Nanobody variants against the Ribonuclease P protein component

The target is the Ribonuclease P protein component from Flavobacteriales.

Target sequence: MSATFGKDEKLKSRKAIERLFTDSRSYSVYPLRIVYRVSEQEKNQFAVSVSKKRFKLAVDRNKMKRRIREAYRLNKTLLDNSPLRYEMMVIYLSKDKNSFLEIEKAMQVILKKLVSVSNAH

Starting nanobody, numbered sequentially along the chain: EVQLVESGGGLVQPGGSLRLSCAASGFIFSLASMSWVRQAPGKGLEWIGRIDDDGDKDYNPSLKSLVTISRDNSKNTLYLQMNSLRAEDTATYYCARSLDVDVPGYEGMIIWGQGTTVTVSS

The two are predicted to dock like this:
Amino acid sequence: MSATFGKDEKLKSRKAIERLFTDSRSYSVYPLRIVYRVSEQEKNQFAVSVSKKRFKLAVDRNKMKRRIREAYRLNKTLLDNSPLRYEMMVIYLSKDKNSFLEIEKAMQVILKKLVSVSNAH
Amino acid sequence: EVQLVESGGGLVQPGGSLRLSCAASGFIFSLASMSWVRQAPGKGLEWIGRIDDDGDKDYNPSLKSLVTISRDNSKNTLYLQMNSLRAEDTATYYCARSLDVDVPGYEGMIIWGQGTTVTVSS
């Protein structure tokens, strides 16, 4: 069964993005940082950010966003181990074009961390 | 509710120095990029500079030698230090929050403070 990343899984609402920067937690595994909150919907939603600070050329930013999305798409079923669903944004921290393998390893650690610390205080 | 409240403005003599503060609330300050912008009477907005969430700074080249931007994440406060002030630095100074997010249709989301007025006059 191929992994998918459908339209309803993309975090693109202005309000939802603002909520991430108002009421969220973060966790970093270089070269990635995740900013996340528990979703009130029954679905995970995911966005990627690669800022102009990291890469001036849009082609380079889009290449890195594609790698990060692919790493999420292939590993998002790790979140099935959590009863919670999340609104998430992954931010790229490096000025280097890290390999897919490096990005995937970081993504796997991040997603496992979300599952392990999903309990609220 | 997101709030940005500038303070520290007032009357200062030419050649003087002044530090402006911007108290932030209602968002995670440490995740935001913060900027200073000013507007002289009857003029358009002039960008002064930005300090990113990681402390990286960028300044308007024409003002770089006169200003220093800093932030204290433990106090949710942004600062603007201005030195060697001139009459042309008379303006209302605004802080602004932007999110460094490269998401289609979301770029450049900015929240503005109310401003603080600096008057440079002998």

Every structure and binding outcome here is a computed prediction, not a measurement.

The first trial changes D to L at position 56, in the binder's CDR2, and predicted binding stays about the same. Leucine rests against target K53 much as aspartate does, while binder D53 gains a salt bridge to that lysine. The starting sequence remains the working design.

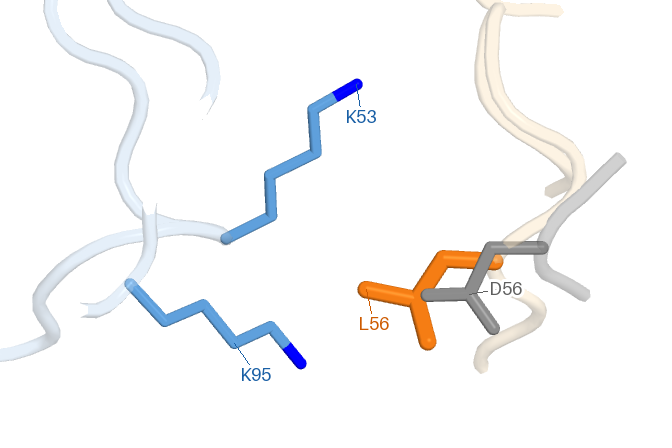
D to L at position 56 with target K53 and K95, showing the old side chain in gray, the new one in orange and target residues in blue. Throughout, dashed lines are the polar contacts of just the one model drawn; some don't hold up in repeat predictions, and the text doesn't count them.

Next come two CDR3 mutations, D to N at position 100 and V to I at position 101. The modelled interface improves. Binder N100 gives up the aspartate's hydrogen bond to target S51 and only grazes the surface, while I101 keeps valine's contacts with target F21 and M89 and adds S49. The larger side chain may fill this patch better, though this trial cannot divide the credit. Both mutations enter the working design.

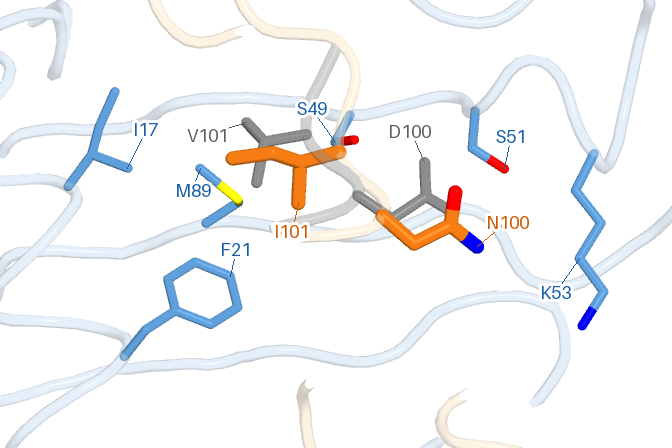
D to N at position 100 and V to I at position 101, with target I17, F21, S49, S51, K53 and M89.

In CDR1, F to L at position 27 leaves predicted binding essentially unchanged. Either side chain only brushes target F21 and T22, and the working design keeps its phenylalanine.

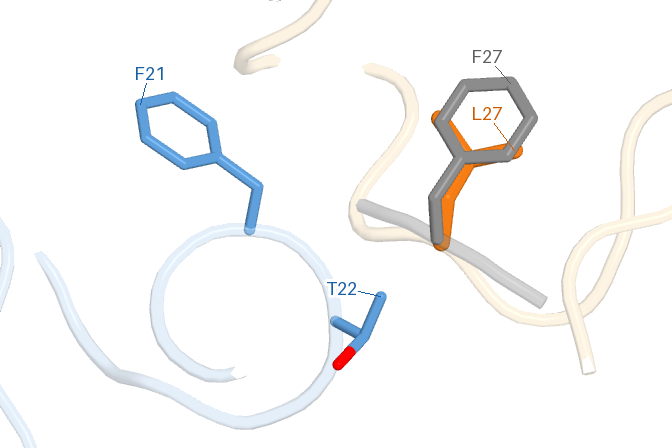
F to L at position 27, with target F21 and T22.

Changing N back to D at position 100 is expected to reduce affinity. Both residues make only glancing contact with target S49, S51 and K53, and elsewhere binder Y106 loses its packing against target R14. Asparagine is thus favored alongside binder I101 and stays, although its own contacts do not explain why.

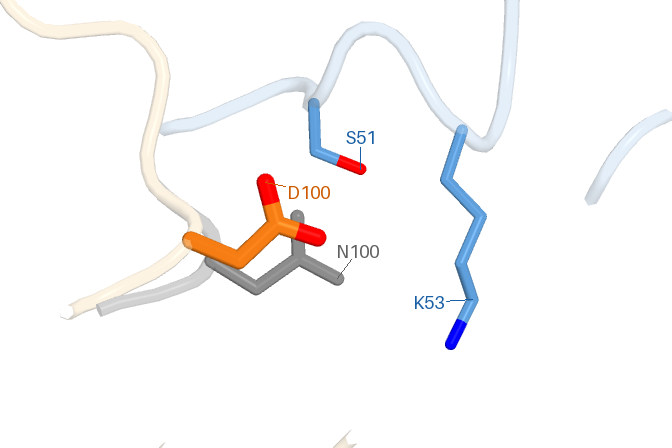
N to D at position 100, with target S51 and K53.

With D to Q at position 52, in CDR2, predicted binding is weaker. A salt bridge to target K53 becomes simple packing, and binder D53 loses its bridge to target R33. A neutral amide probably suits this basic patch less well than a carboxylate, and the aspartate is retained.

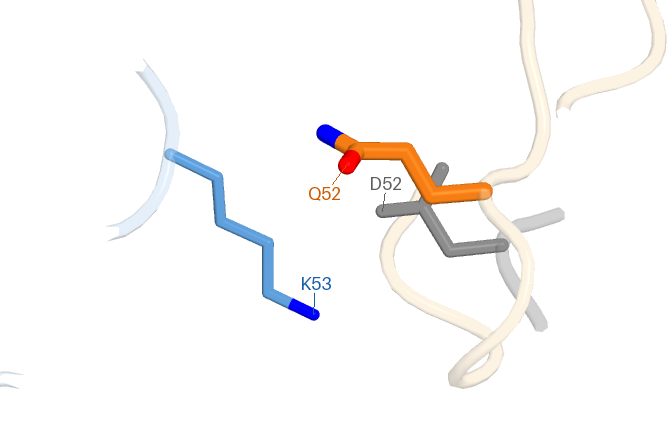
D to Q at position 52, with target K53.

In the same loop, D to Y at position 56 is predicted to diminish binding. In the working design, binder D56 now forms a salt bridge with target K53. Tyrosine only lies against that lysine, although binder D53 picks up a bridge to it. The lost charge pair may be the cost, which would fit the neutral result for leucine when D56 had no bridge to lose. The mutation is dropped.

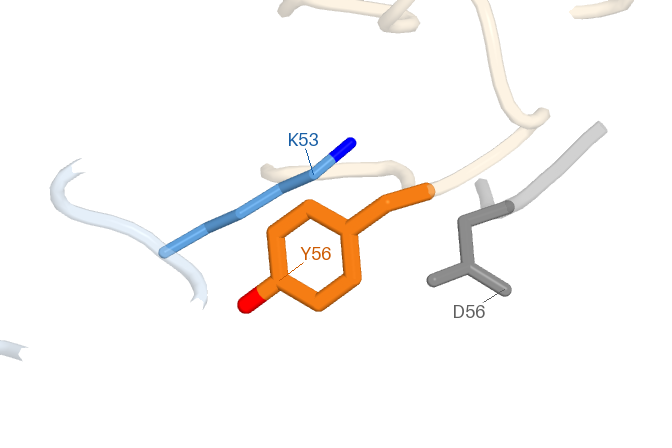
D to Y at position 56, with target K53.

The next trial changes M to E at position 109, in CDR3, and predicted binding is stronger. Methionine's contact with target R14 gives way to a negative charge near target E18, normally an unfavorable pairing. Binder V103 gains contact with target M89, so the loop may settle differently, but the glutamate's own contacts do not explain the gain. It joins the working design.

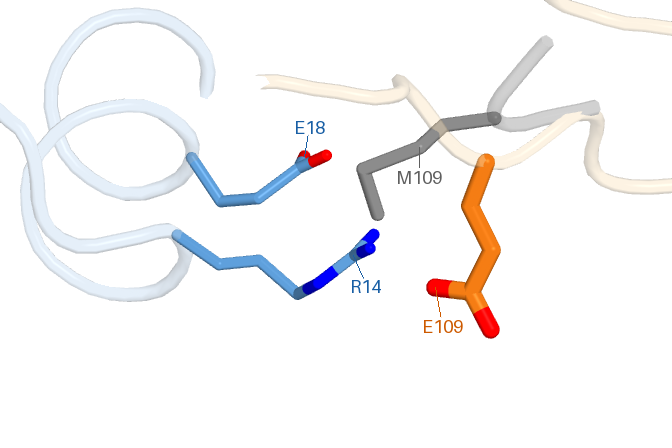
M to E at position 109, with target R14 and E18.

Combining I to Y at position 28, in CDR1, with D to F at position 56, in CDR2, makes the nanobody far less likely to bind, by the model. Beforehand, binder I28 lies along target F21 through S24, and binder D56 pairs with target K53. The variant cannot be placed reliably, so its contacts are unknown and neither ring can be singled out. Neither is kept.

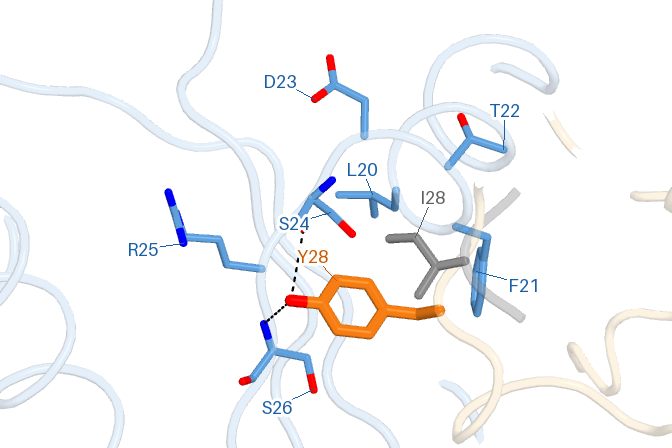
I to Y at position 28, with target L20 through S26.

In CDR3, N to D at position 100 together with E to K at position 109 has little effect on predicted binding. Binder D100 forms a hydrogen bond to target S51, and K109 removes the like-charge pairing with target E18 while hardly contacting it. Since aspartate alone was unfavorable earlier, the two effects may offset each other. The working design is unchanged.

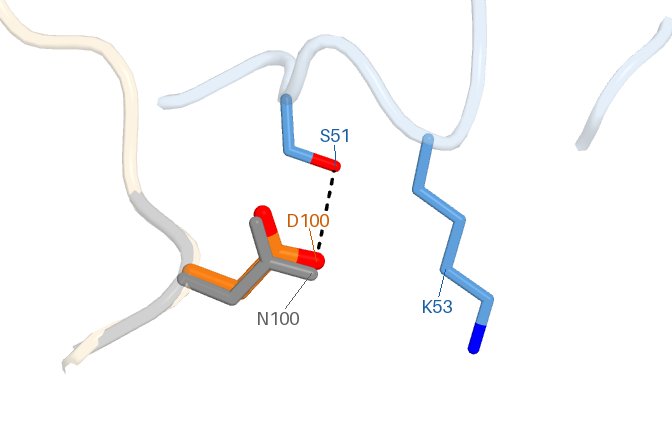
N to D at position 100, with target S51 and K53.

Another trial pairs I to T at position 28 with E to M at position 109, and the modelled interface deteriorates sharply. Threonine keeps the backbone hydrogen bond to target F21 and adds another, but loses isoleucine's packing along target F21 through S24. Methionine only skims target I17 and E18, and binder Y106 loses a hydrogen bond to that glutamate. Both mutations may contribute, and both are dropped.

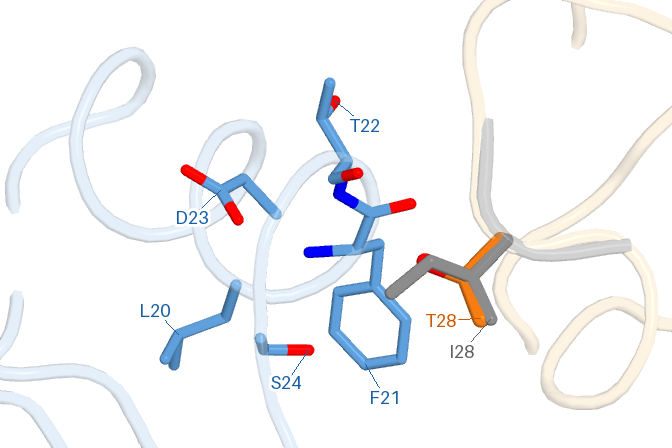
I to T at position 28, with target L20 through S24.

F to L at position 27 is tried on the current working design, and expected affinity holds about level. Contact with target F21 and T22 is again marginal for both residues, so phenylalanine stays.

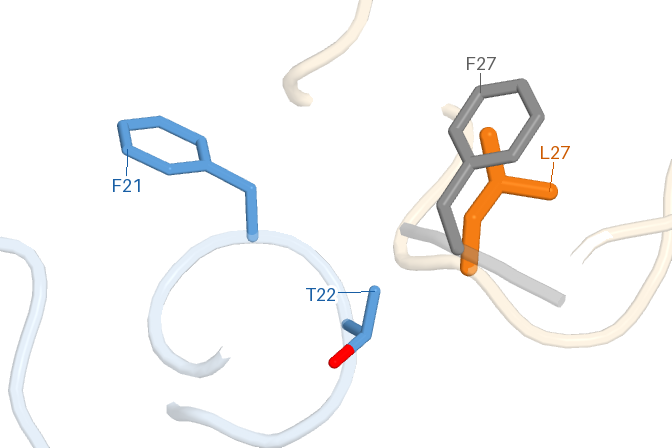
F to L at position 27, beside target F21 and T22.

Changing D to Q at position 102, in CDR3, weakens predicted binding. Glutamine preserves the backbone hydrogen bonds to target S49 and K65, but trades salt bridges with target R61 and K65 for packing on V50, S51 and K52. Binder R97 and Y106 also lose their polar links to target E18. The added packing apparently cannot replace a charge held by two basic side chains, and aspartate remains.

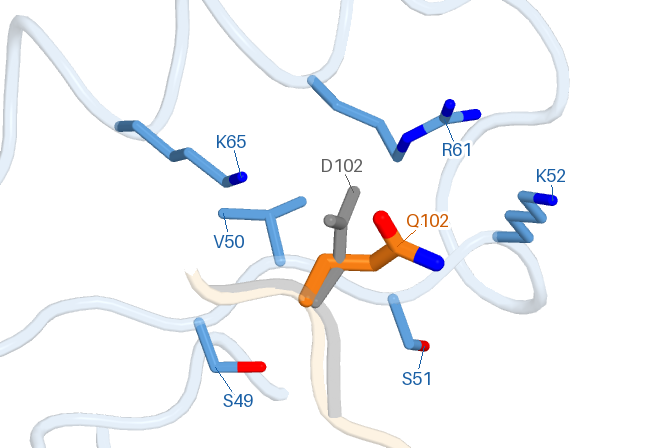
D to Q at position 102, with target S49, V50, S51, K52, R61 and K65.

Together, L to K at position 99 and N to S at position 100 are expected to reduce affinity greatly. In the working design's CDR3, L99 sits against target F21 and N100 makes little contact. The variant has no dependable modelled position. Putting a charge where leucine meets the aromatic ring is a plausible cause, but the serine's part is unknown. Neither is carried forward.

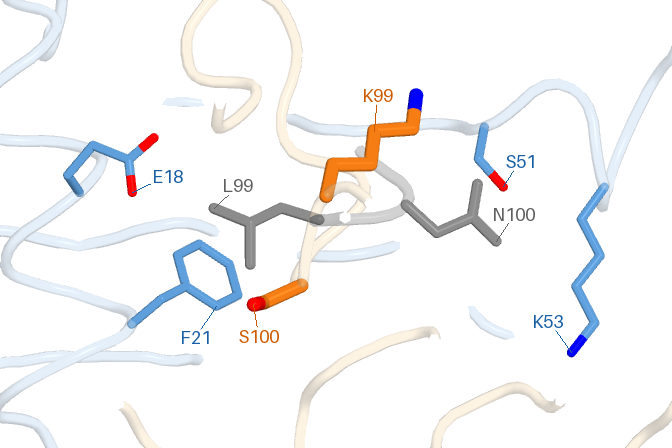
L to K at position 99 and N to S at position 100, laid onto the earlier design's pose, with target E18, F21, S51 and K53.

With F to H at position 27, predicted binding is much weaker. Phenylalanine's light touch on target F21 and T22 disappears, and neighboring binder I28 loses contact with target D23 and S24. Since leucine is tolerated, a hydrophobic residue here may help hold CDR1 in shape. Histidine is not adopted.

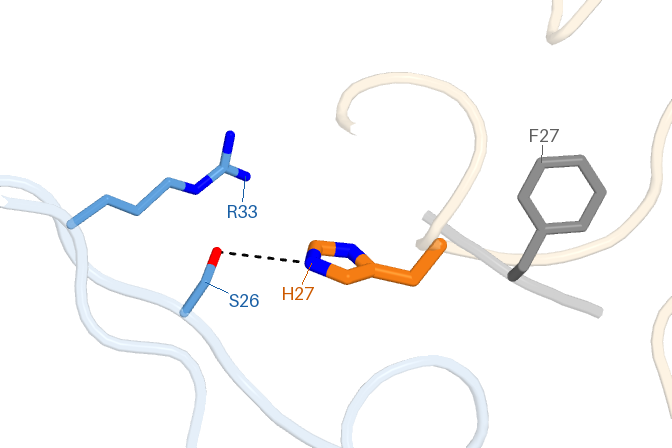
F to H at position 27, with the old binder laid onto the new pose and target S26 and R33 drawn.

In CDR3, G to P at position 108 is predicted to boost binding. Neither residue makes a lasting contact with the target, so direct contacts offer no explanation. Proline restricts a backbone that glycine leaves flexible, which may favor the loop's bound shape. It becomes part of the working design.

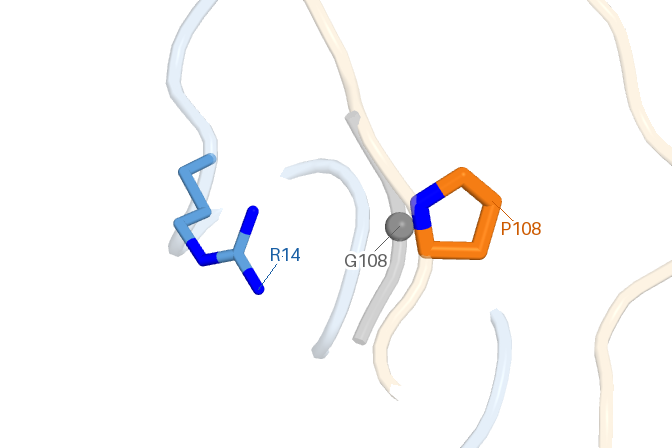
G to P at position 108, with target R14.

On its own, I to T at position 28 makes the design less likely to bind, by the model. The backbone hydrogen bond to target F21 survives, but the packing along target F21 through S24 is lost. The smaller, more polar threonine seems unable to cover this stretch, and isoleucine stays.

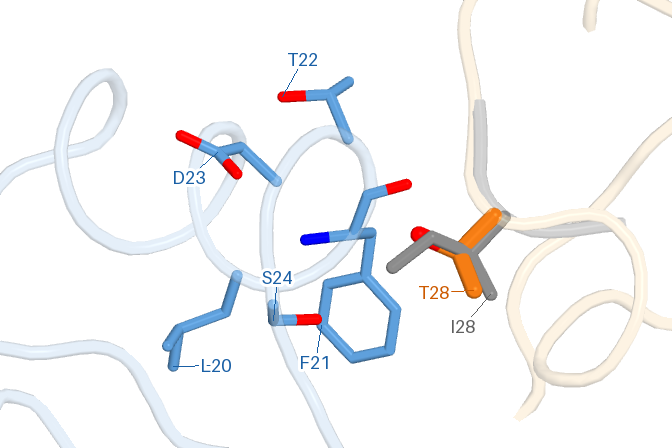
I to T at position 28, beside target L20 through S24.

After Y to D at position 106, in CDR3, the modelled interface deteriorates markedly. Tyrosine spans target R14, I17 and E18, whereas aspartate reaches only R14, although binder V103 and P108 gain contact with I17. The broad ring probably covers this helix in a way a short acid cannot. Tyrosine is retained.

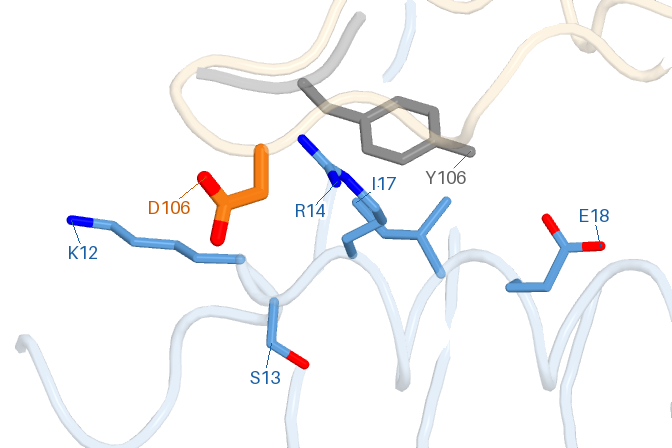
Y to D at position 106, with target K12, S13, R14, I17 and E18.

The best design of the series carries D to N at position 100, V to I at position 101, G to P at position 108 and M to E at position 109. Its predicted binding is far stronger than the starting design's, and its interface is modelled with moderate confidence.

Final sequence: EVQLVESGGGLVQPGGSLRLSCAASGFIFSLASMSWVRQAPGKGLEWIGRIDDDGDKDYNPSLKSLVTISRDNSKNTLYLQMNSLRAEDTATYYCARSLNIDVPGYEPEIIWGQGTTVTVSS

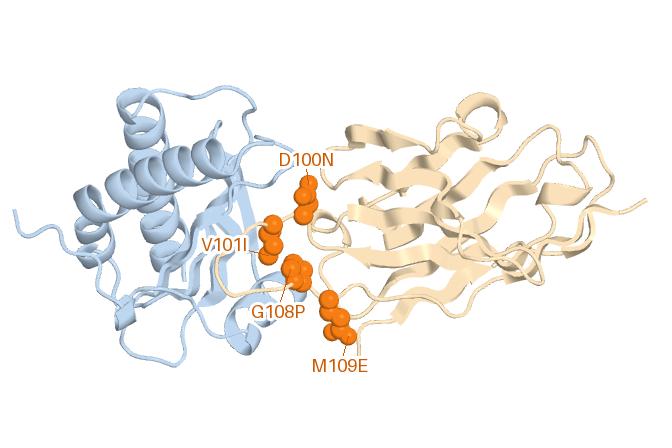
The whole final complex, with the target in pale blue, the binder in pale orange and side chains that differ from the start as orange spheres.

Against this target, the predictions favor hydrophobic packing combined with well-placed acids. Binder I28, L31, L99 and I101 gather around target F21, binder I101 and V103 meet target M89, and the ring of binder Y106 covers the target helix at R14, I17 and E18. Aspartates at binder positions 52, 53, 54 and 56 pair with the target's R33, K53 and R54, while binder D102 bridges target R61 and K65. Positions with little direct contact matter too: the model prefers phenylalanine or leucine at 27, proline at 108 and, for less clear reasons, asparagine at 100 with glutamate at 109, though aspartate with lysine does about as well.

The predictions argue against neutralizing the aspartates that form salt bridges, placing polar residues at binder positions 27 or 28, and trading the ring at 106 for a short acid. They also disfavor aromatics at 28 and 56 together, and lysine at 99 combined with serine at 100.